The target is an SRPBCC domain-containing protein from Cytophagales, possibly one domain of it: MQSASQTKESVLTLTRQYDYPAEAVFNAFTEADALAEWWAPSDMFKVSALSLDFKPDGLFRFRMDTEEGPMWAKFTFGNIRRHDLIEFVLSFTDEKGTVTRAPFFESWPLEIFVRVTLEEEGGKTTLTLESSPFNATQQELDTFQQNKDSFRQGTEASLQRLEKILAR

The starting design is an 80-residue minibinder: LSKKKNGKKYILRAEVTIPYKGKMQLMVFEAEVFSDDTPEEKARKILLAALHYFAMMDGEKGKAPYREFKRRYLEQLKNQ

Backbone model:
């Protein structure tokens, strides 16, 4: 029997409203120290910027210090439209910036594509964040799908920390 | 000048049962280690994987299961 239904997209979507204009929300991605401060799923990580080149094909490289030692990761930016759109690929790396597997799942996707859109109305901004596996095998898609709710929680924690950056 | 390891590279597998999400659950973490890493270095690599997993899966609520995994894992190693 043929199931004609499309496989559900392995896309995690979050939406959050901030009581700030889109320029303010956008600028939290453009400053290395700000981005490092809010991009974390919990306070078990202290994130430090190594470098930020905020442009298409540019990199944000960072380290995450924990009580058990450091880890490294990067964003590789894609399309960027000022105050409106930021796309990037998220990956773990070694200290030199070479992409590596996540330490916790053998089949976690090597790379995650993220699209952030900002829509402003009345001085408030709705941020929509979409995450999906990038160039992933079927096994990696399945692993992402099985763990979406937990990945959502970590991403929501980061978006809550962004609120604190904006309130300053 | 980078530090190079002269030992053989292998995958260390740690298996520890902890109370997690309402039941006793076997947690398995793996880390790439070198044979000449100290026992402390090897344990730290496993604990980093566990820390990252629980933080990612449970956010701030991941501290408790992470600490329980760490406690039991270190106790397990001390008894070897």
């Amino acid at each position: 029997m043929q199931s004609a239904s499309q496989t559900k997209e392995s896309v995690l979507t979050l939406t959050r409203q901030y009581d700030y204009p889109a320029e303010a929300v956008f600028n939290a991605f453009t400053e290395a120290d700000a981005l490092a401060e809010w991009w974390a799923p919990s306070d078990m990580f202290k994130v430090s910027a190594l470098s930020l080149d905020f442009k298409p094909d540019g990199l944000f490289r960072f380290r995450m210090d924990t009580e058990e030692g450091p880890m490294w990761a990067k964003f590789t930016f894609g399309n960027i439209r000022r105050h409106d759109l930021i796309e990037f690929v998220l990956s773990f790396t070694d200290e030199k910036g070479t992409v590596t597997r996540a330490p916790f799942f053998e089949s976690w996707p090597l790379e995650i594509f993220v699209r952030v859109t900002l829509e402003e109305e009345g001085g408030k901004t709705t941020l929509t964040l979409e995450s999906s596996p990038f160039n992933a095998t079927q096994q990696e898609l399945d692993t992402f799908q099985q763990n979406k709710d937990s990945f959502r929680q970590g991403t929501e924690a980061s978006l809550q920390r962004l609120e604190k950056i904006l309130a300053r | 000048l980078s530090k190079k390891k002269n030992g053989k590279k292998y995958i260390l597998r740690a298996e520890v049962t902890i109370p997690y999400k309402g039941k006793m659950q076997l947690m398995v973490f793996e880390a790439e280690v070198f044979s000449d890493d100290t026992p402390e270095e090897k344990a730290r690599k496993i604990l980093l994987a566990a820390l990252h997993y629980f933080a990612m899966m449970d956010g701030e609520k991941g501290k408790a299961p992470y600490r329980e995994f760490k406690r039991r894992y270190l106790e397990q190693l001390k008894n070897q």

The binder meets the target mainly through two helices. Helix 1 lies against a hydrophobic patch that includes target M44, F45, M71, P103 and F104, while helix 2 faces the acidic loop residues D43, E67 and E68 of the target. Structures and binding outcomes here are computed, presumably sensible estimates but never measured. Each round makes substitutions in the current lead, the best design so far, and is judged against it.

## Round 1

Problem: Binder R44, in helix 1, rests against target E68. What does R44Y do?

Solution: It is expected to reduce affinity sharply, and the starting design remains the lead. The variant has no reliable pose, so its contacts are unknown. Tyrosine's large, rigid ring may fit poorly beside this acidic loop.

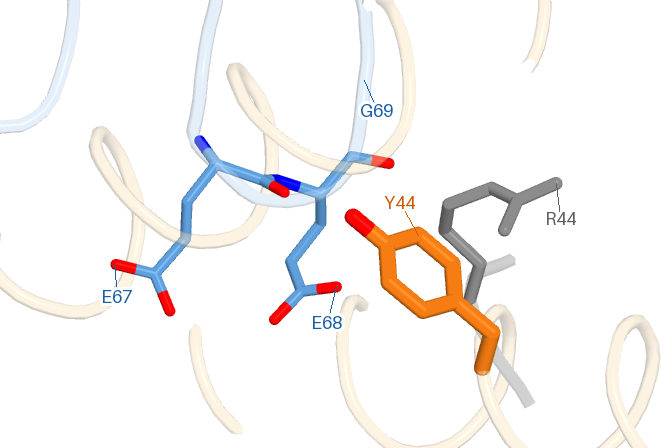
R44Y overlaid on the lead's pose near target E67, E68 and G69, with the old side chain gray, the new one orange and target residues blue. Here and below, any dashes link polar atoms that lie close in one sampled model; the discussion ignores those that don't recur across predictions.

## Round 2

Problem: Binder K70, in helix 2, forms salt bridges with target E67 and E68. How does K70W fare?

Solution: Computed binding goes down steeply, and the substitution is dropped. No dependable placement emerges, but tryptophan cannot make salt bridges, so losing charge pairing is a likely cause.

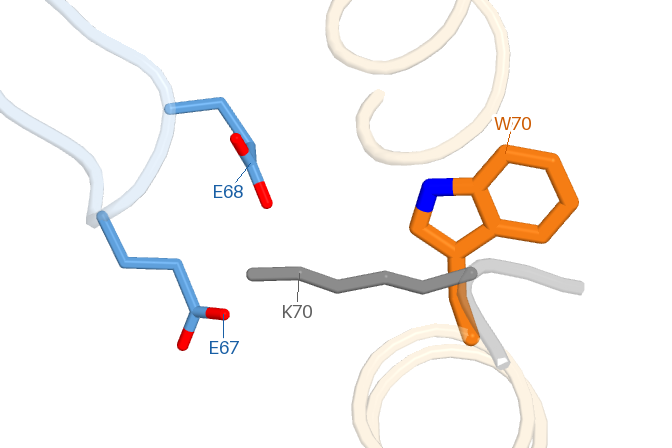
K70W overlaid on the lead's pose, beside target E67 and E68.

## Round 3

Problem: Neither binder F34, in strand 2, nor R67, in helix 2, has a steady target contact. What follows from F34S+R67Y?

Solution: The pair is expected to enhance affinity greatly and is carried forward. S34 makes no steady contact, while Y67 packs against target E67 and hydrogen-bonds to it. Elsewhere, some packing shifts, and binder E30 is no longer close to the like-charged target E106. Any of these could contribute, and neither substitution can take the credit alone.

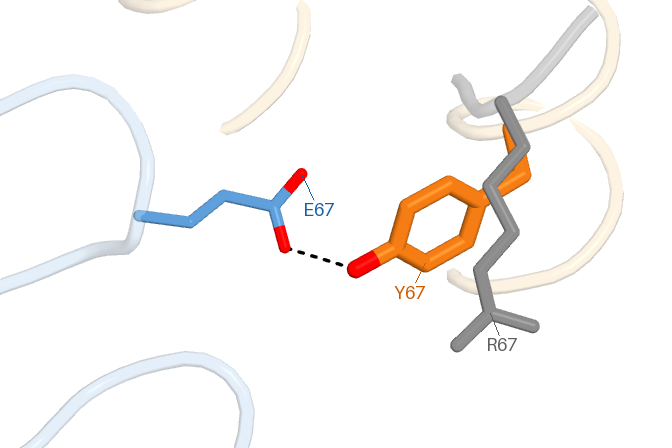
R67Y shown with target E67.

## Round 4

Problem: Binder L51, in helix 1, packs against target M44, F45 and T66, and binder Y66, in helix 2, hydrogen-bonds to target E68. What is the effect of L51M+Y66W?

Solution: The combination is predicted to be strongly deleterious and is discarded. Its pose is too uncertain to read. Methionine could loosen the leucine's fit, or tryptophan, bulkier and lacking a hydroxyl, could disrupt the hydrogen bond.

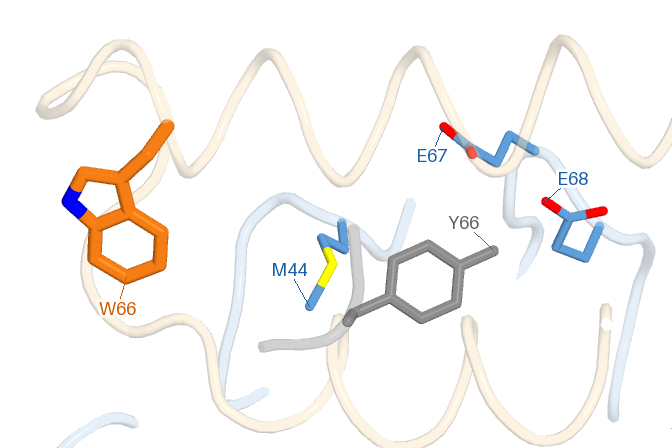
Y66W overlaid on the lead's pose, near target M44, E67 and E68.

## Round 5

Problem: Binder L48, in helix 1, touches target E68 and M71, while Y66 hydrogen-bonds to target E68. What about L48M+Y66W?

Solution: This is predicted to impair binding severely, so the lead stands. Again the model finds no convincing arrangement. Suspicion falls on Y66W, shared with the previous round, although neither methionine is cleared.

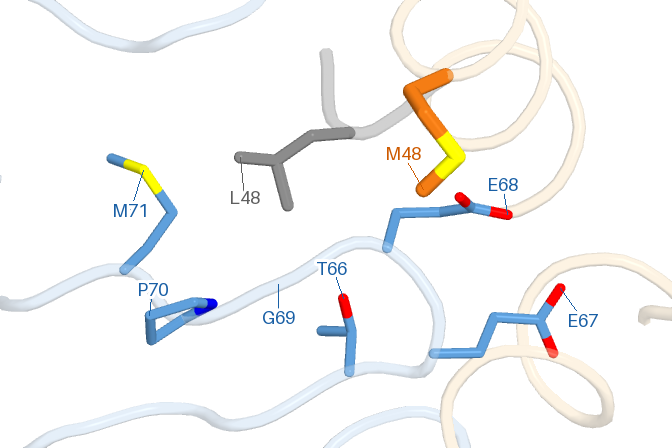
L48M overlaid on the lead's pose, near target T66, E68 and M71.

## Round 6

Problem: Binder H52, in helix 1, contacts target F45, M64, M71, P103 and F104. How does H52A change things?

Solution: It is predicted to improve binding and joins the lead. A52 touches only target M71 and F104. Histidine probably pays a price for burying polar atoms in this hydrophobic patch, whereas alanine avoids that cost and favors a helix.

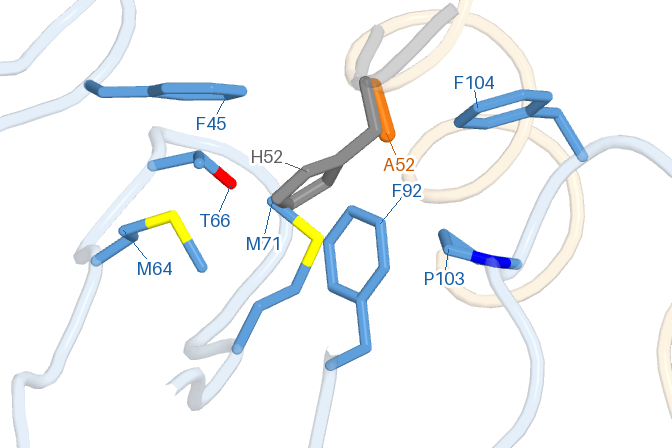
H52A among target F45, M64, M71, P103 and F104.

## Round 7

Problem: Binder A49, in helix 1, sits against target P103. What happens with A49V?

Solution: Computed binding stays about level, and alanine is kept. V49 reaches target F104 as well as P103, but binder F29 loses its contact with F104, and binder M56 trades target F45 for P41. The gains and losses may cancel.

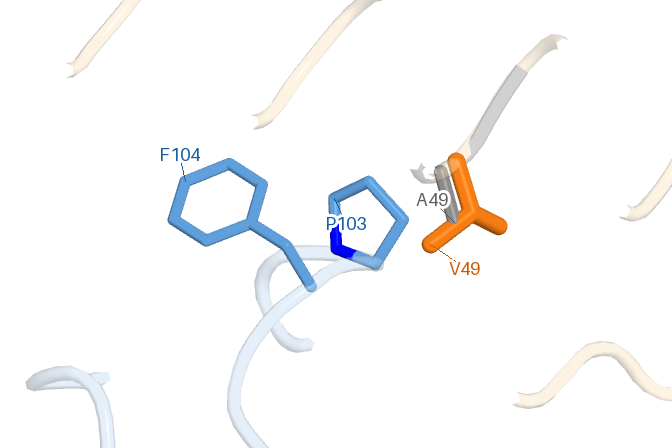
A49V beside target P103 and F104.

## Round 8

Problem: In helix 1, binder A49 touches target P103, and M56 packs against target F45, F92 and F104. What does A49S+M56I bring?

Solution: The pair is predicted to be neutral and is not adopted. S49 hydrogen-bonds to the backbone of target P103, while I56 keeps F45 and F92 and exchanges F104 for F151. One hydrophobic side chain plausibly stands in for another among these rings, though opposing effects could be hidden.

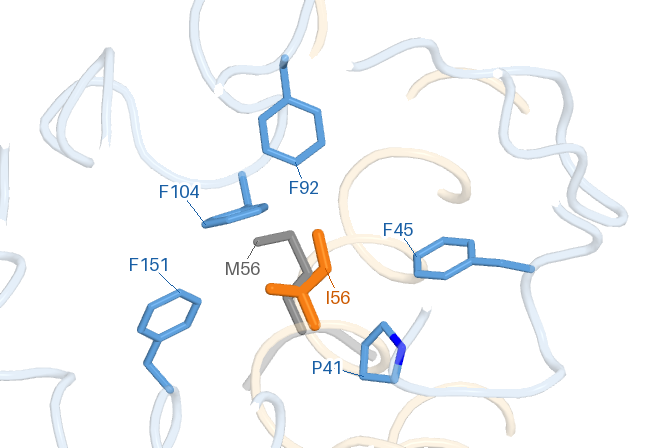
M56I among target P41, F45, F92, F104 and F151.

## Round 9

Problem: Binder L47, in helix 1, leans on target E68. How does L47H compare?

Solution: Little change in affinity is expected, so leucine stays. H47 also packs against E68, and binder L51 and Y66 gain contacts with target E68 and E67, respectively. Facing a charged side chain, this position seems not to need a hydrophobic residue.

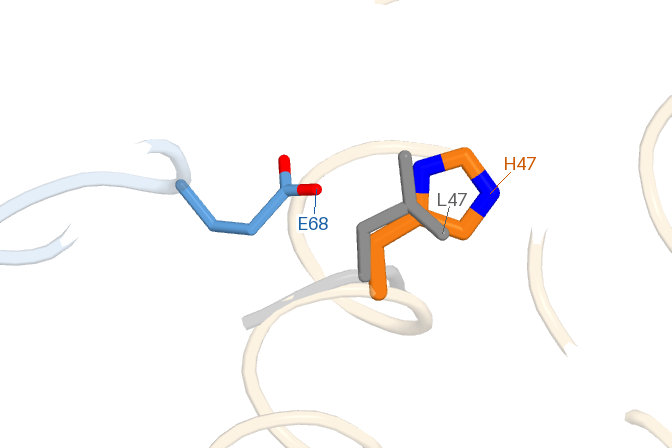
L47H next to target E68.

## Round 10

Problem: Binder A49 contacts target P103. Binder E60, in helix 2, touches target S42 and hydrogen-bonds to the backbone of D43, close to that residue's negative charge. What results from A49V+E60D?

Solution: Together they are predicted to be neutral, leaving the lead unchanged. V49 repeats its earlier contacts. D60 keeps the backbone hydrogen bond and the like-charge neighbor, loses the S42 contact and forms a salt bridge with target R161. Since A49V alone was predicted to be neutral, either acid appears acceptable at 60.

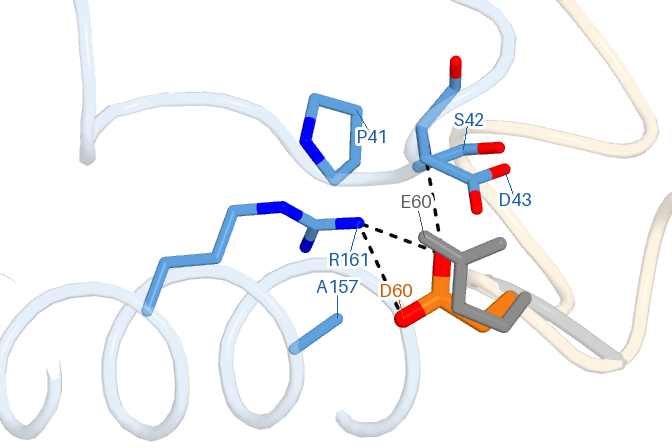
E60D near target S42, D43 and R161.

## Round 11

Problem: Binder Y66 packs against target E68 and hydrogen-bonds to it. What does Y66H do?

Solution: It is expected to hurt considerably and is set aside. The model cannot place this variant with confidence. Histidine is shorter than tyrosine and may fail to reach E68. Together with the Y66W variants, this suggests that an aromatic ring alone is insufficient.

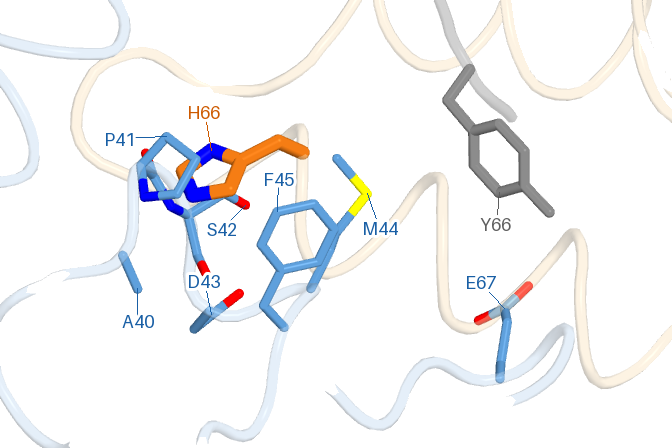
Y66H overlaid on the lead's pose, near target D43, M44, F45 and E67.

## Round 12

Problem: Binder K63, in helix 2, forms a salt bridge with target D43 and packs against target M44. What is the effect of K63E?

Solution: Computed binding barely moves, and lysine is retained. E63 loses the salt bridge but still touches M44. The ion pair may be worth little because water competes for both charges.

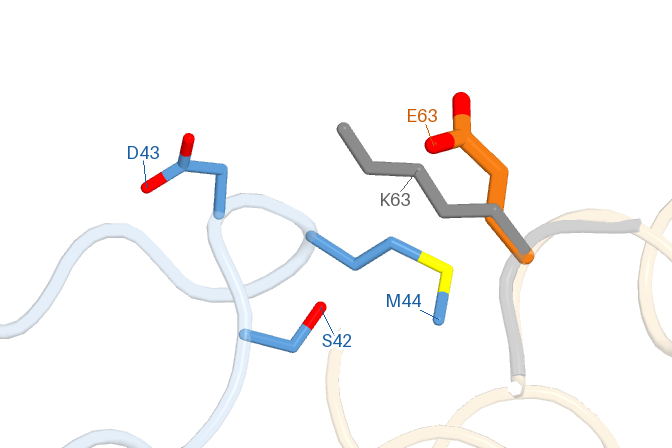
K63E beside target S42, D43 and M44.

## Round 13

Problem: Binder A52 touches target M71 and F104. How does A52N fare?

Solution: A large loss of affinity is predicted, so alanine stays. N52 contacts target F45 and P103 as well as M71 and F104, much as histidine did. Burying a polar amide among hydrophobic residues probably costs more than the added packing returns.

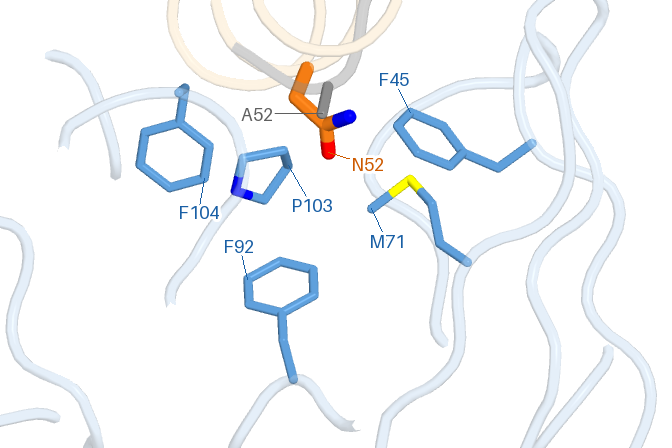
A52N among target F45, M71, F92, P103 and F104.

## Round 14

Problem: Binder M56 lies against target F45, F92 and F104, and binder K70 pairs with target E67 and E68. What follows from M56E+K70L?

Solution: Computed binding falls drastically, and neither substitution is kept. There is no trustworthy pose to inspect. Glutamate would put a charge among aromatic rings, and leucine cannot form the salt bridges, so either or both could be responsible.

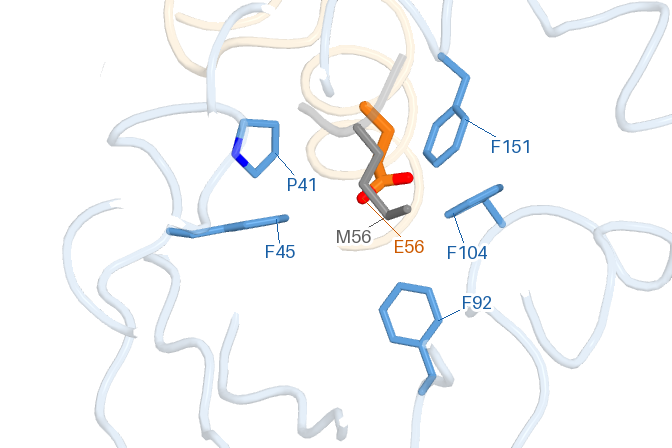
M56E overlaid on the lead's pose, among target F45, F92, F104 and F151.

## Round 15

Problem: Binder Y67 packs against target E67 and hydrogen-bonds to it. What happens with Y67K?

Solution: The substitution is predicted to be neutral, and tyrosine remains. K67 has no steady target contact, while binder Y66 picks up packing against target E67. The tyrosine's contacts therefore look dispensable, and the gain in round 3 may owe something to F34S or to removing arginine.

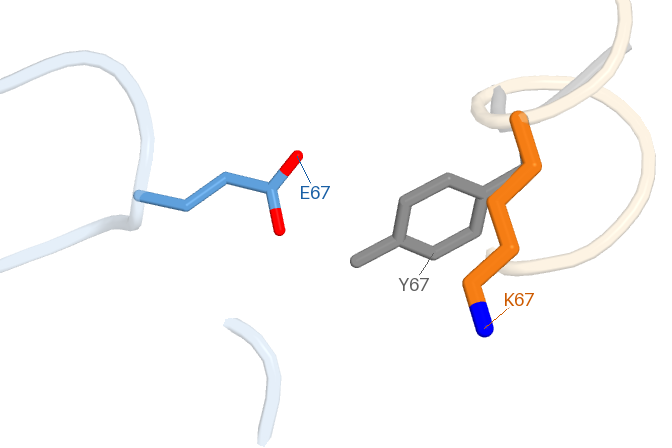
Y67K shown with target E67.

## Round 16

Problem: Binder D58, in helix 1, only grazes target S150 and Q153. What does D58N do?

Solution: It is predicted to be beneficial and enters the lead. N58 brushes the same residues plus target G154, and binder E60 gains a hydrogen bond to target S42. Such light contacts do not explain the result well. Removing a negative charge near a target with several acidic residues may contribute.

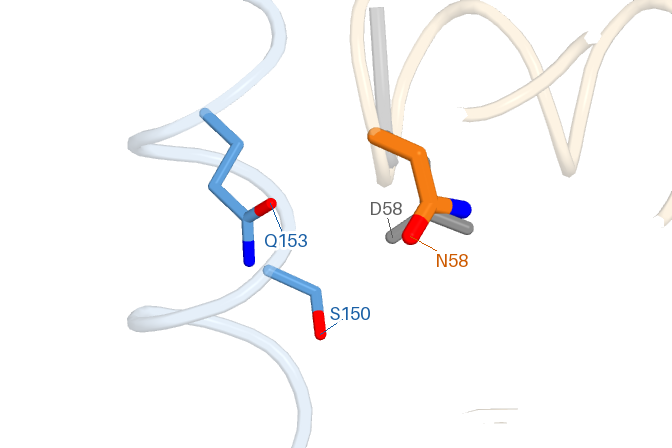
D58N near target S150 and Q153.

## Round 17

Problem: Binder R44 still rests against target E68. How does R44H compare?

Solution: Affinity is expected to stay much the same, so arginine is kept. H44 hydrogen-bonds to E68, binder Y66 gains a hydrogen bond to target E67, and binder M56 trades target F45 for F151. A compact polar ring seems to fit where tyrosine did not, although tyrosine was tested in an earlier lead.

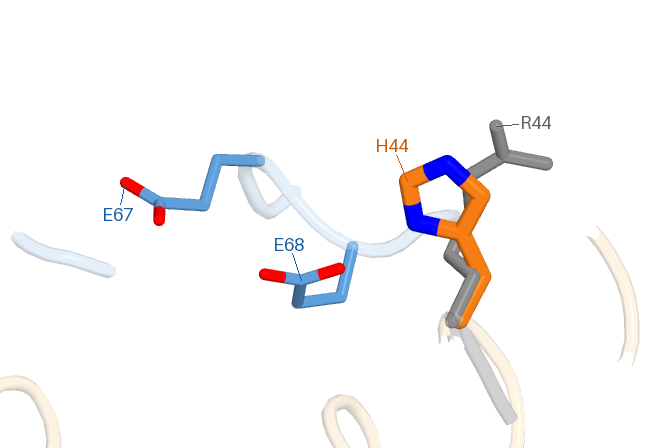
R44H beside target E67 and E68.

## The final design

The best design carries F34S+H52A+D58N+R67Y. It has a confidently modelled interface and is predicted to bind far better than the start.

Its sequence is: LSKKKNGKKYILRAEVTIPYKGKMQLMVFEAEVSSDDTPEEKARKILLAALAYFAMMNGEKGKAPYYEFKRRYLEQLKNQ

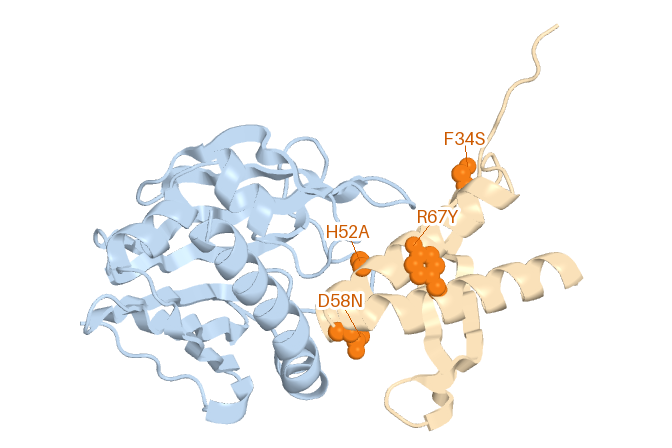
The final complex, with the target pale blue, the binder pale orange and side chains that differ from the start as orange spheres.

## What this target wants

The predictions favor nonpolar side chains where helix 1 meets the hydrophobic patch around target F45, M71, F92 and F104. Binder L48, L51, Y53, A55, M56 and M57 supply much of the packing, though none was tested alone. Position 52 does best with small, nonpolar alanine, and position 56 appears to accept methionine or isoleucine. At the edge, neutral asparagine is preferred to aspartate at 58.

Against target E67 and E68, the predictions favor tyrosine at binder position 66 for its hydrogen bond, lysine at 70 for its salt bridges, and arginine or histidine at 44. Binder positions 47, 49, 60, 63 and 67 tolerate the alternatives tried, and F34S+R67Y is supported as a pair.

The predictions argue against polar side chains at 52, tyrosine at 44, and replacing Y66 or K70. A charge at 56 is also suspect, though it was never tested by itself.